Substitutions in a nanobody against an Asl1-like glycosyl hydrolase

The target was an Asl1-like glycosyl hydrolase catalytic domain-containing protein from Patellogastropoda.

Target sequence: MLRYVVLLLMTTSLHITLAKSSKKGVGICSSAFKCGDTWKFDGVAWWYDWRFDQGERKWAKCKGAARPGYIPMIFDGASANRATIPRDAKTVLGFNEPNWQNQANMTPRQAARVWRIVERKAGNRRLVSPAVGGCDVVPKRCFDWLGAFFRACRGCRVDFVAFHGYSCNANTIMSAIQQVHQRFNRKIWLTEFGCRHMPNEGATINFMKIILPKLERSPYVGGYAWFCHRQDANHGRTLPHTSLMYSNRPALNRVGRFYNNFAK

Starting nanobody, numbered sequentially along the chain: EVKLVESGGGLVQPGGSLRLSCAASGFTVSKYIIGWYRQTPGKQRDLVADIDFGGYTYYGDSVKGRFTISRDNTKNTVYLQMNSLKPEDTAVYYCARLEKKGPVFSLYWGQGTQVTVSS

Co-folded model of the target and the binder:
């Protein structure tokens, strides 16, 4: 009530808005990273870089701190052995796409064994499951891999389940979220999503207009992160019109301004 | 060694049909997203169609209803059936495997096959 009244009184173009998002995040792609990029996303609650150490900032010799809200990831088994989790982190992301050869590449049994290291490194921080690839279009991939993981990891602590979705149909992603939640009784972190087939920025914004309210209102969603903040021009062919920043400028593009401002 | 070998291109009249083949070796096609792209001189390679590891297909608007992508797992081959061909379909057609390494997407390309639609 008060939030609607305040927004109505401030502008005639404002009406009912969502509360400030606690779920909205962004993936920071190291291959296109420039110093200051994280601060351009003042409308997200969190960000991650598929690392645990913000290595891209060190390699770029960035001055000052990145924005708050960093969530470290233990990408794979080798990362688990090396990881030092930042003291101020409250959440740790598990292995990235362990079902794929050129990603974490772990069987459920291997992942379960290494998860003991993940638990020790994370302490009492919130733990997000390994993020299975391809689950939105083939939810059975999540059911099979995570099911086997949980059977091999009896007594393991996993607070949330993660997966990735690149379907251009919002309902496909939302249906997968509901099915995976029903199967594993945990809130879902959609730690990578986007659409591989956008013909222009307007189409991406239209997709966001459909999926972002659904993600924010869903009782099954604990977090989500758009893939990704910046892509160079060569990567634009694989995920056209999904970058949130201009490739060569320190600024949000149309898509990024919409994403950042949604539920800000 | 990963290889993608396209075949089936050629010269065809408007309204005609062609079937392109992408024979893969060094990997299993059903475990990856495989797409057909096309390029006209002076332009970028544009996505025509792709098929994901669940068998779901996508088509660009200009080819939807005329082209069909399919996969034969026993031959480790992806096909593009092109019907009702138009002069604007003239291009070099490339098969590509979607690569993902950490947060980086890229494409692994075949050599390409020429399709020419003209009277």

All structures and binding effects described here came from computed models of the complex, not from measurements.

1. The first variant combined Y32M in CDR1 with G102A and F105Y in CDR3, and was expected to reduce affinity. Originally, Tyr32 hydrogen-bonded to target Gln101, the Gly102 backbone bonded to target Gln103, and Phe105 lay against target Tyr166, Phe227, Thr238 and Leu239. The variant could not be placed reliably on the target, and no single substitution could be blamed. All three were dropped.

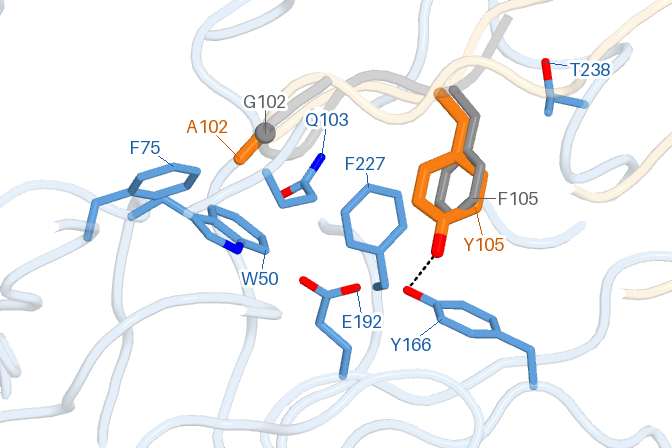
F105Y and G102A, with old side chains in gray, new ones in orange and target residues, including Trp50, Gln103 and Phe227, in blue. Here and below, any dashes link polar atoms that lie close in one sampled model; the text counts only contacts that most of the models share.

2. G54E in CDR2 gave a predicted gain. Glycine had only grazed target Val138 and Arg141, whereas glutamate rested against Arg141 and formed a salt bridge with it. Pairing with that positive charge probably helped, although binder Phe105 also gained a backbone hydrogen bond to target Asn234, and binder Leu107 and Trp109 met target Arg237. This became the best design so far.

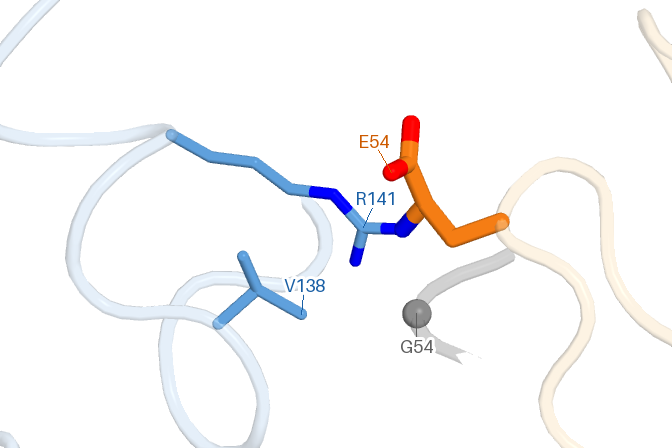
G54E beside target Val138 and Arg141.

3. I33Y in CDR1 and E99R in CDR3 were together expected to enhance affinity. Both before and after, position 33 only brushed target Arg196 and position 99 only brushed target Asn102, so the contacts did not explain the gain. Both substitutions were carried forward.

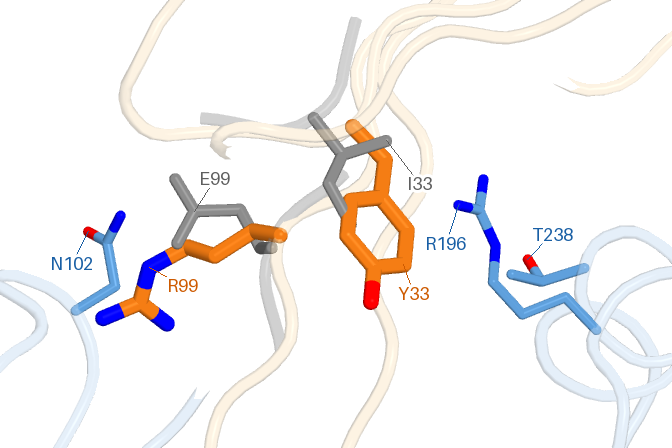
I33Y and E99R with target Asn102, Arg196 and Thr238.

4. D52S in CDR2 left predicted affinity about unchanged. Aspartate had formed a salt bridge with target Arg196, while the small, neutral serine found no lasting partner. That particular bridge apparently contributed little net benefit. Asp52 stayed.

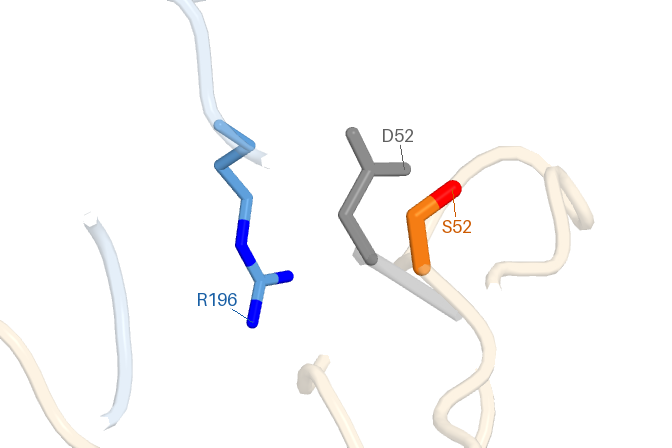
D52S next to target Arg196.

5. Y33T in CDR1 was expected to bind about as well as the best design so far. Ring and small side chain alike made only marginal contact with target Arg196, suggesting a tolerant position. Elsewhere, binder Lys31 gained a hydrogen bond to target Gln101, while binder Tyr32 left target Asn102 and binder Lys100 lost its salt bridge to target Glu97. Tyr33 was retained.

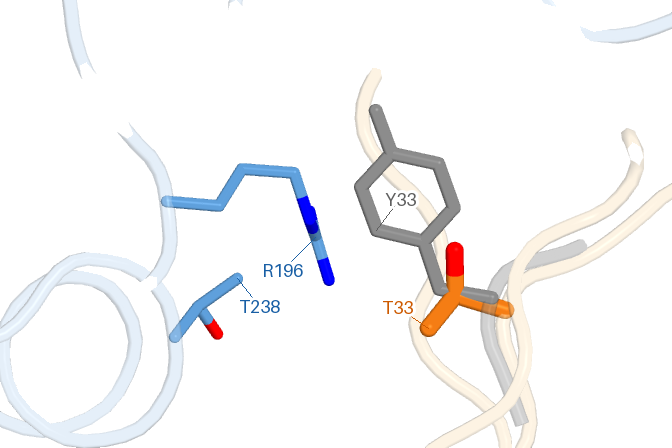
Y33T near target Arg196 and Thr238.

6. G102F in CDR3 produced a large predicted loss. Glycine had hydrogen-bonded through its backbone to target Gln103, and with phenylalanine no dependable binding mode emerged. Glycine fits tight spaces and allows backbone angles that other residues resist, so a bulky ring may have crowded the site or distorted the loop. The substitution was discarded.

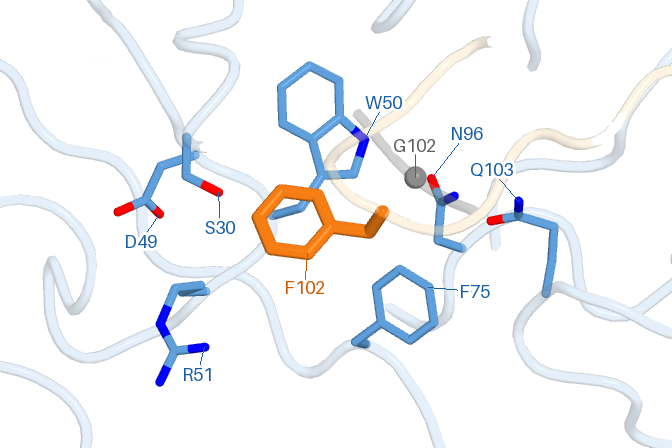
G102F among target Trp50, Phe75, Asn96 and Gln103.

7. With P103I and F105V in CDR3, the nanobody was expected to be a much weaker binder. Pro103 had sat against target Cys29 and Trp50, and Phe105 against target Phe227, Asn234, His235, Thr238 and Leu239, each also making a backbone hydrogen bond. The variant's placement was too uncertain to assign contacts. Losing a rigid proline and a broad aromatic surface together plausibly unseated the loop, and neither change was kept.

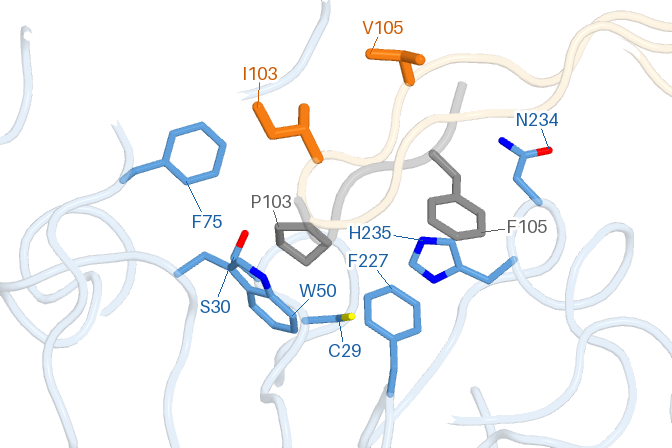
P103I and F105V with target Cys29, Trp50, Phe227 and His235.

8. G102R and L107G, also in CDR3, were expected to reduce affinity sharply. Gly102 had bonded to target Gln103 and Leu107 had leaned on target Asn234 and Arg237, but the variant gave no trustworthy complex. Added bulk at 102, lost packing at 107 or both could have been responsible. The pair was dropped.

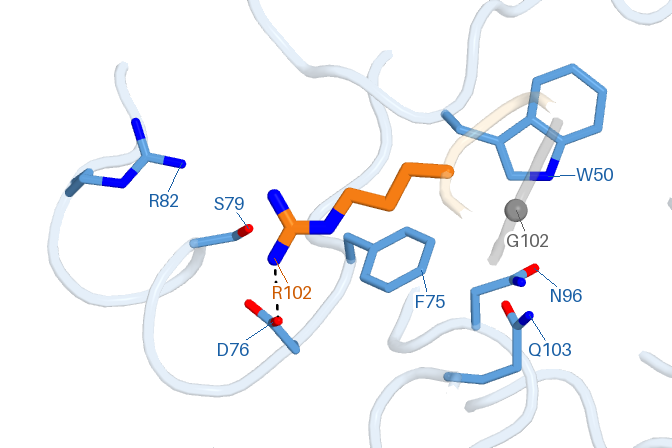
G102R amid target Trp50, Phe75, Asp76 and Gln103.

9. F53W in CDR2 brought a predicted gain. Phenylalanine had contacted target Trp100. Tryptophan preserved that contact, reached target Gly133 and hydrogen-bonded to the backbone of target Asn99, so its larger ring and NH donor probably suited this patch. Binder Lys31 and Lys100 also picked up contacts with target Trp100, though Lys100 left target Phe227. This variant became the best design so far.

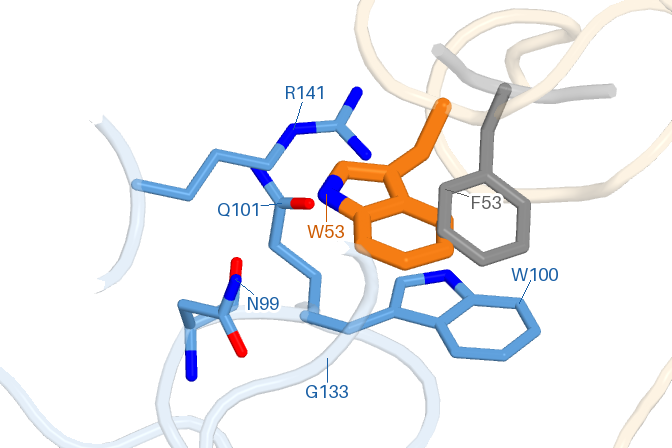
F53W beside target Asn99, Trp100 and Gly133.

10. Pairing Y32F in CDR1 with F105Y in CDR3 was expected to make a stronger binder. Phe32 still touched target Asn102, and Tyr105 kept the same five target neighbors and the backbone bond to Asn234. Binder Lys100 actually lost its salt bridges to target Glu97 and Glu192, leaving the gain unexplained by contacts. Both substitutions were kept. Since tyrosine was tolerated at 105 here, Y32M or G102A seemed the likelier problem in the first variant.

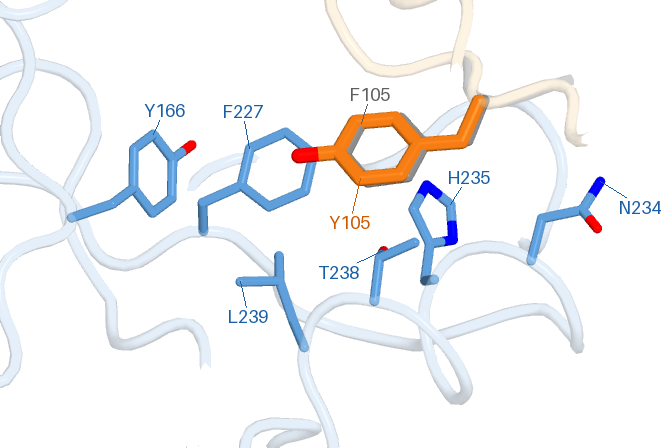
F105Y with target Tyr166, Phe227, Asn234, His235, Thr238 and Leu239.

11. D52E and W53M in CDR2, together with K100R in CDR3, were expected to enhance affinity. Asp52 had by now paired with target Arg141, and glutamate maintained that bridge. Met53 stayed against target Trp100 but gave up Asn99 and Gly133. Lys100 had rested on target Trp100, near the like charge of target Arg196, whereas arginine bridged target Glu97 and Glu192 and kept the backbone bond to Gln103. Its broad guanidinium group may have suited the two acids well enough to outweigh several lost contacts, but no variant isolated it. All three were carried forward.

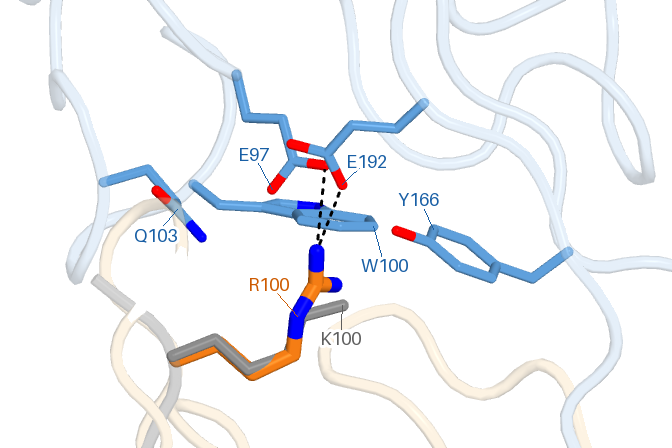
K100R near target Glu97, Trp100, Gln103 and Glu192.

12. E52Q in CDR2 led to a large predicted loss. Glutamine, similar in size but uncharged, lost the salt bridge to target Arg141 and lay against target Arg196 instead. Binder Tyr58 shifted from target Arg196 to His197, and the binder's framework Leu47 lost target His197 and Thr238. Because D52S had been harmless earlier, the value of an acid here probably depended on its partner and the surrounding substitutions. Glu52 stayed.

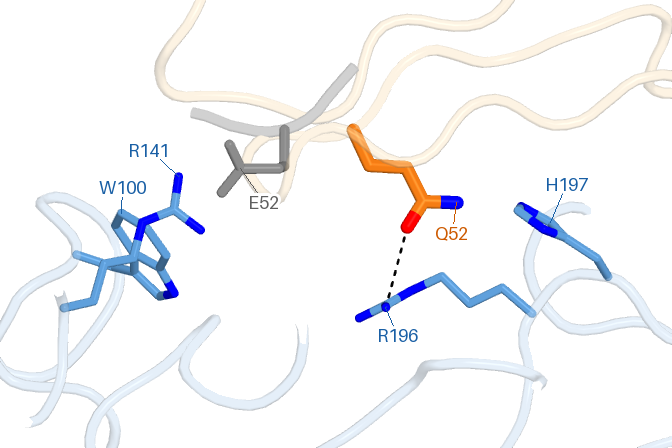
E52Q with target Arg141, Arg196 and His197.

13. P103I, this time alone, was expected to give a weaker binder. Isoleucine preserved this CDR3 position's contacts with target Cys29, Trp50 and His235, and even added Phe227. However, binder Arg99, Lys101 and Tyr105 lost contact with target Asn102, Phe75 and Leu239, respectively. Proline, which was retained, probably helped by shaping the whole loop.

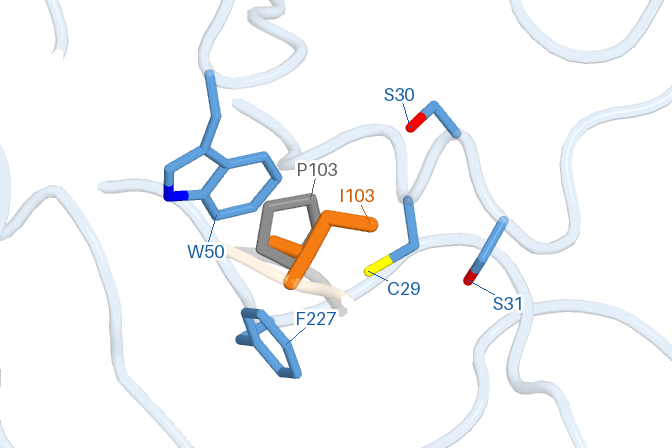
P103I beside target Cys29, Trp50 and Phe227.

14. E54R in CDR2 and Y105T in CDR3 were expected to reduce affinity greatly. Arg54 touched target Val137 and Arg141, but replaced the salt bridge to Arg141 with two neighboring positive charges. The smaller Thr105 held on to target Asn234 and His235 while losing Phe227, Thr238 and Leu239. Repulsion and lost packing may both have contributed, and neither substitution was kept.

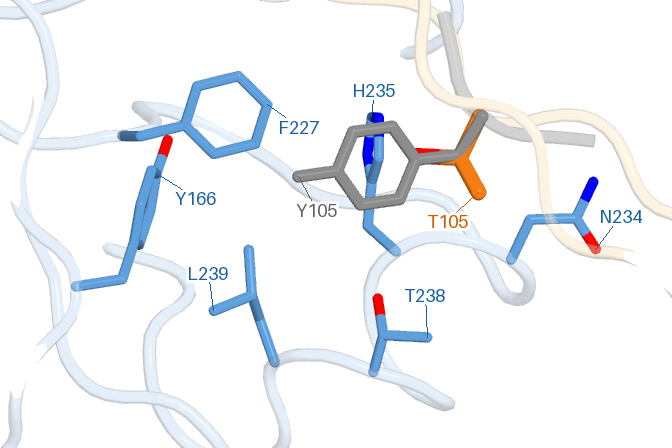
Y105T with target Phe227, Asn234, His235, Thr238 and Leu239.

15. G102N in CDR3 gave a large predicted loss and was rejected. Where glycine had made its backbone bond to target Gln103, asparagine left the nanobody without a reliable placement. A modest polar side chain thus fared poorly, as phenylalanine had, suggesting that there was little room for any side chain.

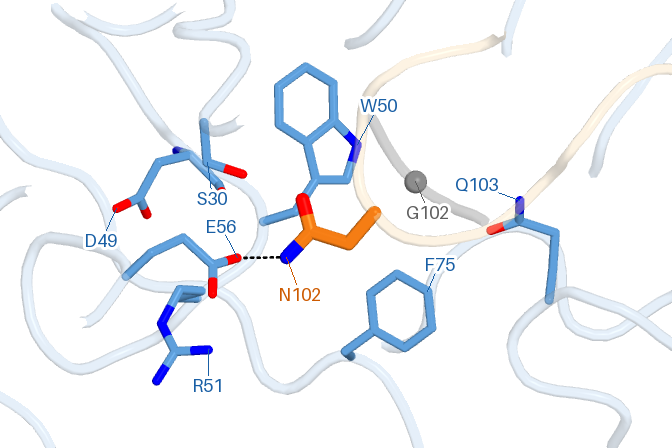
G102N among target Ser30, Trp50, Phe75 and Gln103.

The best design overall was variant 11, which was expected to be a much stronger binder than the starting nanobody. Relative to the start, it carried Y32F, I33Y, D52E, F53M, G54E, E99R, K100R and F105Y.

Final sequence: EVKLVESGGGLVQPGGSLRLSCAASGFTVSKFYIGWYRQTPGKQRDLVADIEMEGYTYYGDSVKGRFTISRDNTKNTVYLQMNSLKPEDTAVYYCARLRRKGPVYSLYWGQGTQVTVSS

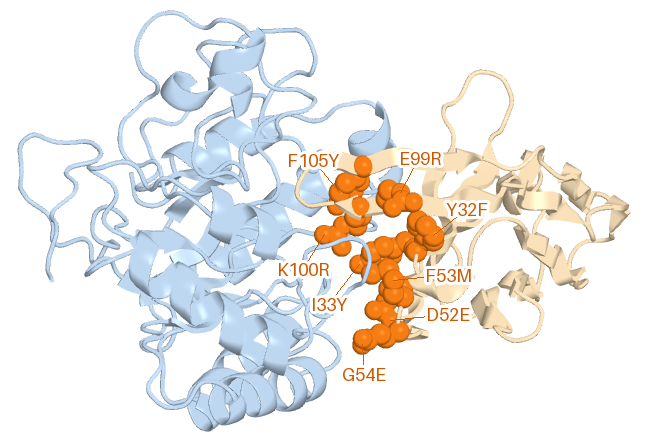
The final complex, with the target in pale blue, the binder in pale orange and side chains that differ from the start as orange spheres.

Against this target, the predictions favored a closely fitted CDR3 with glycine at 102, proline at 103 against target Cys29 and Trp50, and an aromatic ring at 105 reaching target Phe227, Thr238 and Leu239. The best combination also had arginine at 100, facing target Glu97 and Glu192. In CDR2, the predictions favored acids at 52 and 54 around target Arg141, with a sizeable hydrophobic residue such as tryptophan or methionine at 53 against target Trp100. Binder position 33 appeared more forgiving. Predicted losses argued against adding a side chain at 102, replacing Pro103, neutralizing Glu52 once it was paired with target Arg141, or combining a positive charge at 54 with a small residue at 105.